# Antibody mutations at the surface of an Hth domain-containing protein

The target is an Hth domain-containing protein from Natrialbaceae.

Target sequence: MSDRTRDDETKQFNQEYTDDDFLKAIRECPVASTGEIADAVGCYRKTVLARLGKLEEQGEVGHKKVSGKAKVWYIDDG

Starting antibody Fv, with heavy (HC) and light (LC) chains each numbered sequentially: VH: EVQLVQSGAEVKKPGASVKVSCKASGYNITFGTTHWVRQAPGQGLEWIGGIVIFLDDTVYRRKFQGRVTMTADTSTSTVYMELSSLRSEDTAVYYCARISYDYDGTVWGQGTLVTVSS VL: DVQVTQSPSSLSASVGDRVTITCRSSQSVLDDYGVNVLSWYLHKPGKAPQLLIYEGSNRASGVPDRFSGSGSGTDFTLTISSLQPEDFATYYCMQNEYTPYTFGQGTKVEIK

Every structure and binding effect described here is predicted by computation rather than measured.

## The edges of the interface

Step 1. What does LC p.Glu97Arg, a charge reversal in CDR-L3, do to the starting design?

Result: Predicted stability is essentially unchanged, so the starting design remains the baseline. The glutamate has no lasting contact with the target, and the arginine only grazes target Gln12 and Tyr44. Neither charge appears to find a partner.

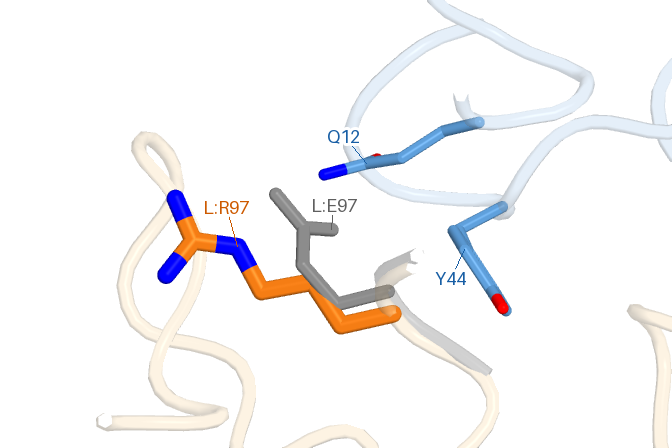
LC p.Glu97Arg is shown with the old side chain in gray, the new one in orange, and target Gln12 and Tyr44 in blue. Only one of the repeated predictions is pictured each time, with dashes for its possible hydrogen bonds; a bond that most other predictions lack is treated as absent in the text.

Step 2. What happens when HC p.Asp57Arg in CDR-H2 accompanies LC p.Glu97Arg?

Result: The pair is computed to be favorable, and both mutations enter the baseline. HC Asp57 merely brushes target Phe13, whereas the longer, positive arginine hydrogen-bonds to target Asn14 and forms a salt bridge with target Glu16. A bridge from HC Arg62 to target Asp7 is lost. Since the LC mutation is neutral alone, HC Arg57 probably supplies the gain.

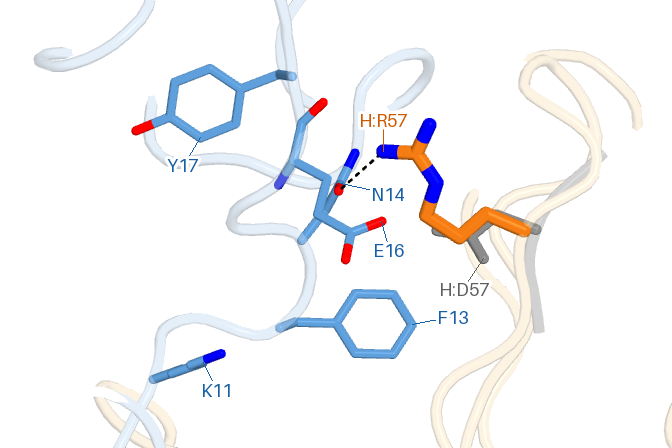
HC p.Asp57Arg is shown with target Lys11, Phe13, Asn14, Glu16 and Tyr17.

Step 3. How does the complex respond to HC p.Gly32Pro in CDR-H1 with LC p.Tyr33Ile in CDR-L1?

Result: These mutations are predicted to destabilize it severely and are dropped. In the baseline, HC Gly32 lightly touches target Asp39, and LC Tyr33 rests against target Thr47 and Ala50. The variant cannot be placed reliably on the target, so its contacts are unknown. Proline may distort its loop, or isoleucine may fail to replace the ring's packing.

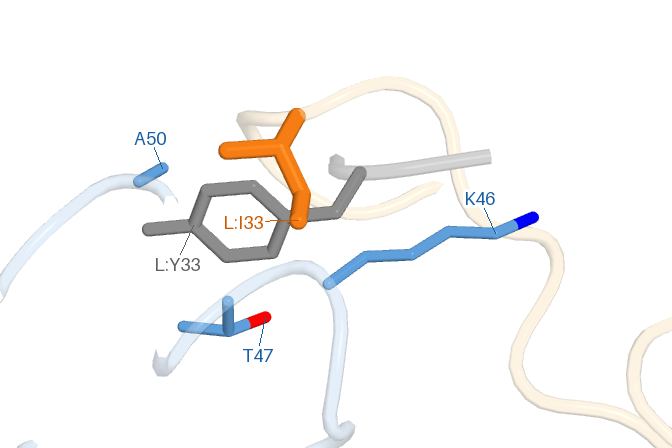
LC p.Tyr33Ile appears beside target Lys46, Thr47 and Ala50.

## The loops around target Tyr44

Step 4. What follows from combining HC p.Tyr101Phe in CDR-H3 with LC p.Val37Arg in CDR-L1?

Result: The combination is computed to be unfavorable, and the baseline stands. HC Tyr101 lies against target Gly42, Cys43 and Tyr44, and its backbone hydrogen-bonds to target Asp39. Phenylalanine retains only the contact with target Tyr44, which LC residue 37 meets as either valine or arginine. HC Arg57 gains a salt bridge to target Asp21. The missing hydroxyl or the bulky new charge could each account for the loss.

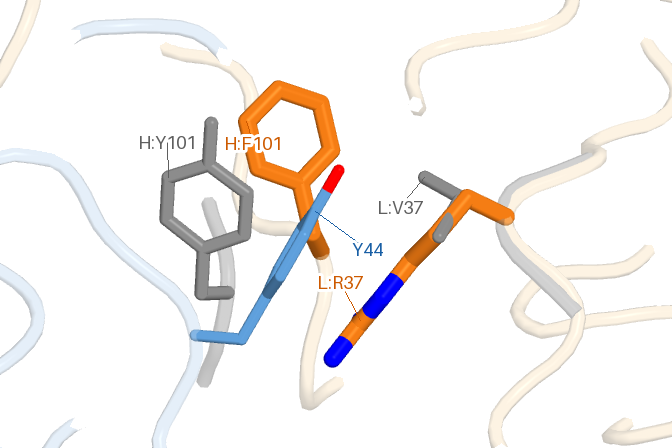
HC p.Tyr101Phe and LC p.Val37Arg are shown with target Tyr44, the old binder superimposed on the new pose.

## CDR-H2 and its light-chain companions

Step 5. What is the effect of HC p.Arg57Ser alone?

Result: Serine is predicted to destabilize the complex, so arginine stays. The hydrogen bond to target Asn14 and the salt bridge to target Glu16 give way to a glancing contact with target Gln12, although HC Leu55 picks up target Tyr17. With both aspartate and serine faring worse, this position seems to reward reach and positive charge.

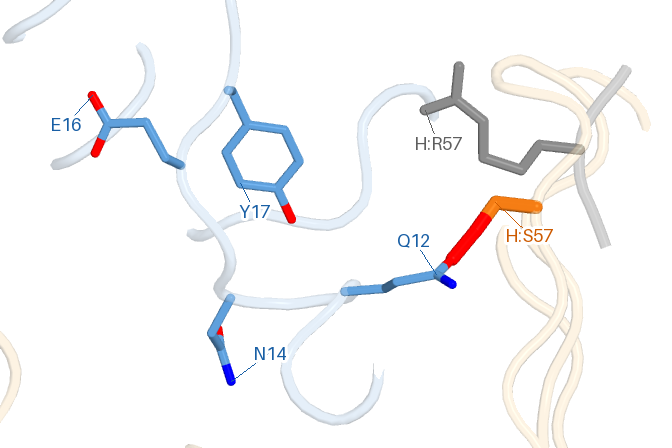
HC p.Arg57Ser is drawn with target Gln12, Asn14, Glu16 and Tyr17.

Step 6. How does HC p.Leu55His, in the same loop, fare?

Result: It is computed to be unfavorable and is not kept. Like leucine, histidine sits against target Asp21 and Val41, and it adds a hydrogen bond to the backbone of target Ala40. However, HC Phe31 loses its backbone bond to that alanine, and LC Thr99 loses its bond to the backbone of target Lys11. A new polar contact can apparently cost more than it brings.

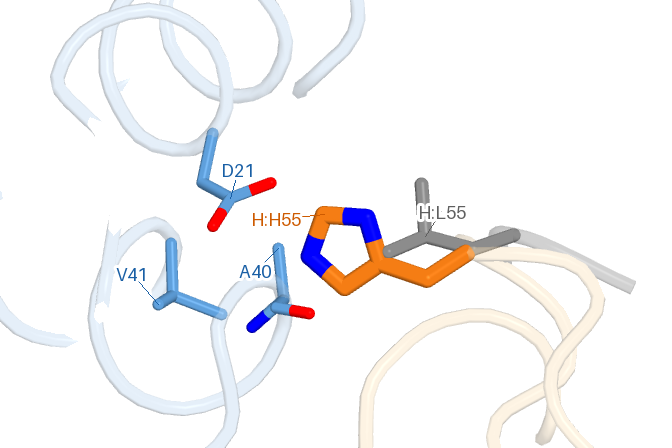
HC p.Leu55His is shown with target Asp21, Ala40 and Val41, the old binder overlaid on the new pose.

Step 7. What about HC p.Leu55Phe together with LC p.Tyr98Lys in CDR-L3?

Result: The pair is predicted to destabilize the complex, leaving the baseline as it is. Phenylalanine still meets target Asp21 and Val41, but LC residue 98 trades packing against target Thr10 for a faint touch on target Asn14. The binder shifts, losing both hydrogen bonds lost in step 6 and another from the HC Phe54 backbone to target Lys24. A ring may fit poorly at HC position 55, though the lysine could share the blame.

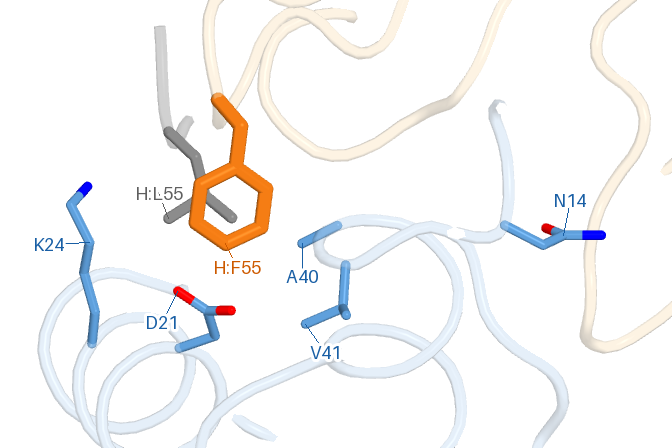
HC p.Leu55Phe appears with target Asn14, Asp21, Lys24, Ala40 and Val41.

Step 8. What do HC p.Phe54Leu in CDR-H2 and LC p.Asn96Pro in CDR-L3 do together?

Result: They are predicted to stabilize the complex, and both join the baseline. Leucine covers the same target residues as phenylalanine (Lys24, Ala25, Glu28 and Ala40), without the backbone hydrogen bond to target Lys24. LC residue 96 only skims target Tyr44 before and after. These contacts do not explain the gain, and neither mutation can be credited alone.

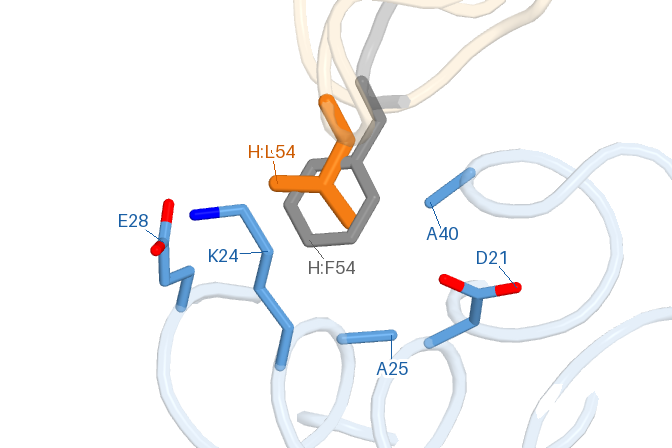
HC p.Phe54Leu is shown among target Asp21, Lys24, Ala25, Glu28 and Ala40.

Step 9. What comes of shortening two side chains, with HC p.Val52Ala in CDR-H2 and LC p.Glu55Asp in CDR-L2?

Result: This variant is computed to be unfavorable and is set aside. HC Val52 contacts target Val41, while alanine contacts target Phe13 instead. Either acid at LC position 55 scarcely reaches target Tyr44. Reduced hydrophobic packing is a plausible cause, but the two mutations are not tested separately.

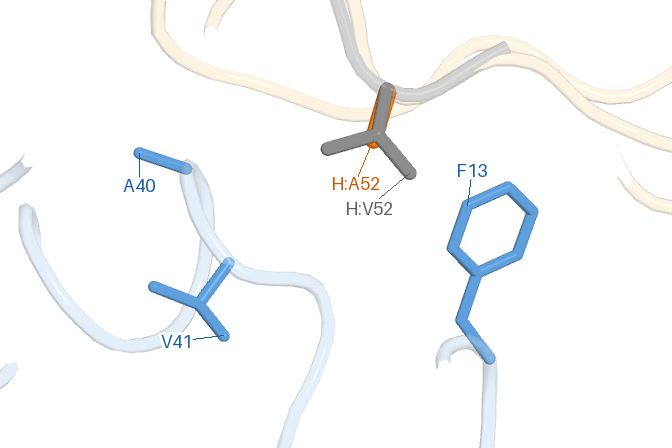
HC p.Val52Ala is drawn with target Phe13, Ala40 and Val41.

## CDR-H1 and the surface around target Ala40

Step 10. How does HC p.Phe31Tyr in CDR-H1 perform alongside the reversion HC p.Leu54Phe?

Result: Together they are predicted to destabilize the complex, and neither is retained. HC Tyr31 keeps the packing against target Glu28, Cys29 and Pro30 and hydrogen-bonds to the backbone of that glutamate, but loses both packing and a backbone bond with target Ala40. HC Phe54 recovers its backbone bond to target Lys24, HC Arg57 gains a bond to the backbone of target Glu16, and the binder moves. The extra hydrogen bonds seem not to offset the altered fit.

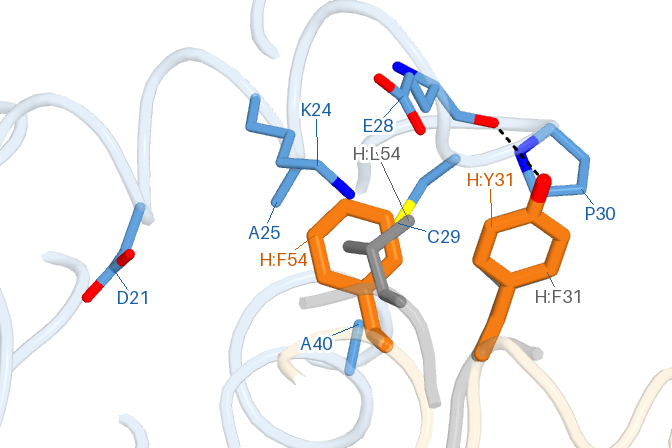
HC p.Phe31Tyr and HC p.Leu54Phe are shown with target residues including Lys24, Glu28, Pro30 and Ala40.

Step 11. What happens when HC p.Gly32Tyr adds a large side chain to CDR-H1?

Result: The mutation is computed to be favorable and becomes part of the baseline. Glycine makes only marginal contact with target Asp39 and Ala40, whereas tyrosine packs against the aspartate. The added surface presumably outweighs the accompanying loss of the salt bridge between HC Arg98 and target Asp39.

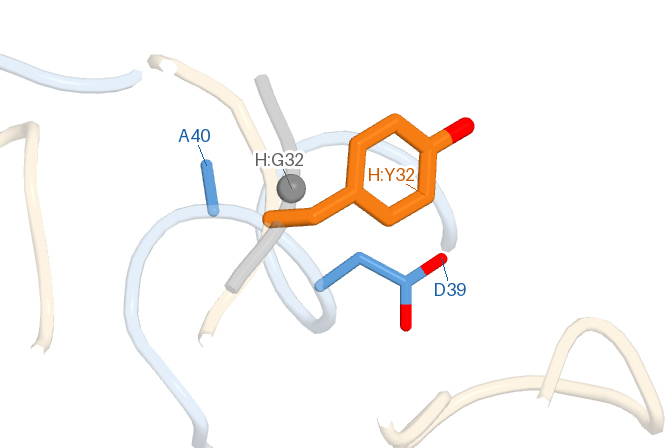
HC p.Gly32Tyr appears beside target Asp39 and Ala40.

## The CDR3 loops and their neighbors

Step 12. What difference does LC p.Pro96Asp make in CDR-L3?

Result: The computed effect is neutral, and proline stays. In the current baseline, proline packs against target Tyr44 and hydrogen-bonds to it through the binder's backbone. Aspartate offers a side-chain hydrogen bond instead, apparently an equivalent way to hold that tyrosine.

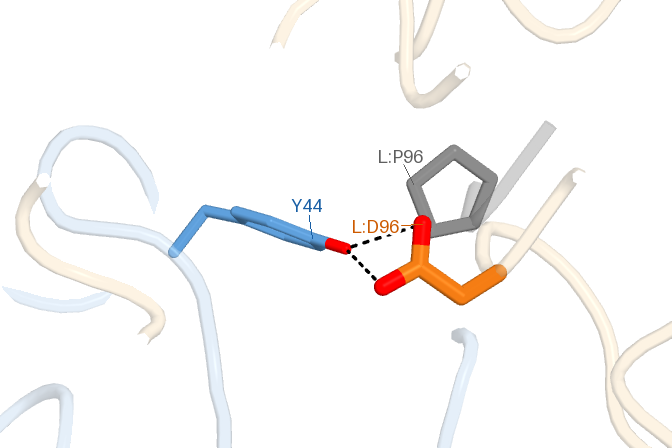
LC p.Pro96Asp is shown with target Tyr44.

Step 13. How do HC p.Ser100Gly and HC p.Tyr101Asn, adjacent in CDR-H3, affect the complex?

Result: They are predicted to destabilize it and are discarded. Glycine loses the serine's hydrogen bond to target Asp39. Asparagine keeps target Tyr44 but gives up the tyrosine's packing with target Ala38, Gly42 and Cys43 and its backbone bonds to target Asp39 and Arg45. HC Thr33, His35 and Asp102 also lose contacts with target Asp39, Phe13 and Gly35, respectively, while LC Tyr98 gains one with target Gln12. The original pair probably helps seat the surrounding loops.

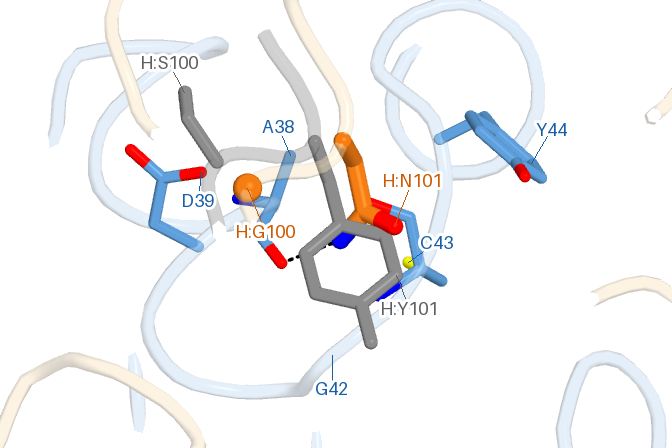
HC p.Ser100Gly and HC p.Tyr101Asn are drawn with target Ala38, Asp39, Gly42, Cys43 and Tyr44.

Step 14. What results from HC p.Tyr32Phe in CDR-H1 with LC p.Arg97Ser in CDR-L3?

Result: Predicted stability stays about level, so the baseline is unchanged. Phenylalanine packs against target Asp39 as tyrosine does, suggesting that the ring matters more than the hydroxyl. LC Arg97 has no persistent target contact, and serine just brushes target Tyr44. LC Tyr98 gains contact with target Gln12.

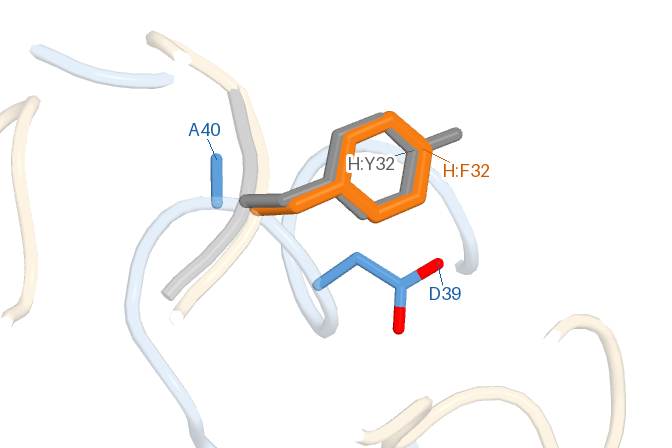
HC p.Tyr32Phe appears with target Asp39 and Ala40.

Step 15. What is the effect of HC p.Gly50Asp in CDR-H2 with HC p.Ile99Val in CDR-H3?

Result: The pair is computed to be unfavorable and is not adopted. Glycine lightly touches target Phe13, while aspartate finds no steady target partner. HC residue 99 remains at the fringe of target Asp39. The binder shifts, and HC His35, Val52 and Val59 all lose target Phe13. A charge beside this hydrophobic cluster may disrupt it, although a contribution from HC Val99 cannot be excluded.

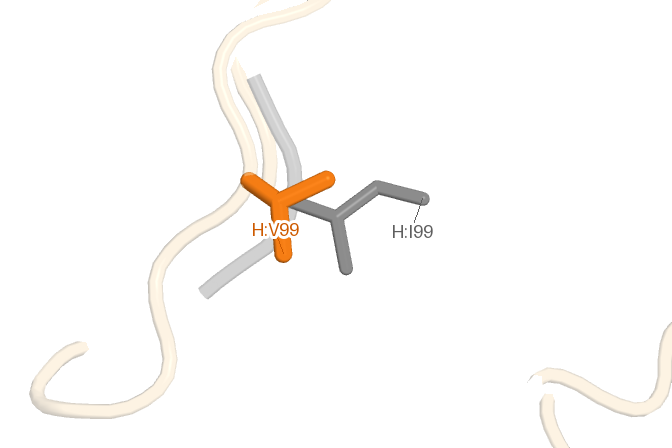
HC p.Ile99Val is shown with no target residue near enough to draw.

## The whole interface

The best design overall is the baseline set in step 11, predicted to form a far more stable complex than the start. It carries HC p.Gly32Tyr, p.Phe54Leu and p.Asp57Arg, plus LC p.Asn96Pro and p.Glu97Arg, and its interface is modelled with confidence.

Final sequence: VH: EVQLVQSGAEVKKPGASVKVSCKASGYNITFYTTHWVRQAPGQGLEWIGGIVILLDRTVYRRKFQGRVTMTADTSTSTVYMELSSLRSEDTAVYYCARISYDYDGTVWGQGTLVTVSS VL: DVQVTQSPSSLSASVGDRVTITCRSSQSVLDDYGVNVLSWYLHKPGKAPQLLIYEGSNRASGVPDRFSGSGSGTDFTLTISSLQPEDFATYYCMQPRYTPYTFGQGTKVEIK

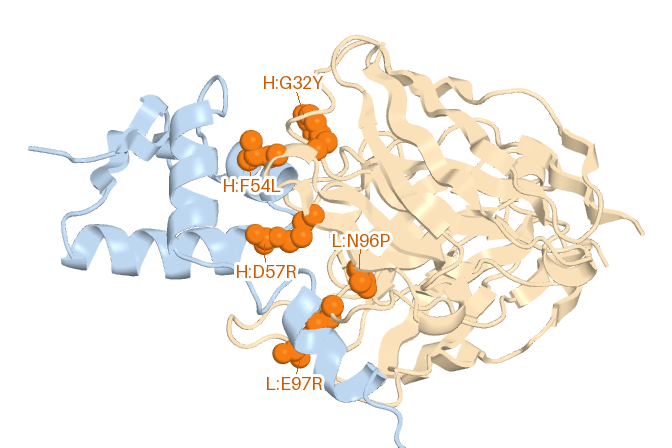
The final complex shows the target in pale blue, the binder in pale orange, and side chains that differ from the start as orange spheres.

The predictions favor a binder that surrounds target Asp39 with an aromatic ring at HC position 32 and hydrogen bonds from HC Thr33, Ser100, Tyr101 and Asp102. Beside these, HC Phe31 covers target Glu28 to Pro30 and Ala40, while the aliphatic HC Leu54 and Leu55 cover the patch around target Ala25 and Val41. HC His35, Val52 and Val59 enclose target Phe13. HC Tyr101, LC Val37 and LC Pro96 hold target Tyr44, and the ring of LC Tyr33 lies against target Lys46, Thr47 and Ala50.

Charge is favored where it has a partner: HC Arg57 reaches target Glu16 or, in the final model, Asp21, and HC Asp102 pairs with target Arg45. LC position 96 accepts proline or aspartate, and LC position 97 shows little preference.

The predictions argue against histidine at HC position 55 and a short side chain at HC position 57. On the evidence of paired mutations only, they also disfavor trimming HC Val52, Ser100 or Tyr101, adding a hydroxyl to HC Phe31, placing a charge at HC position 50 or LC position 37, and above all combining HC Pro32 with LC Ile33.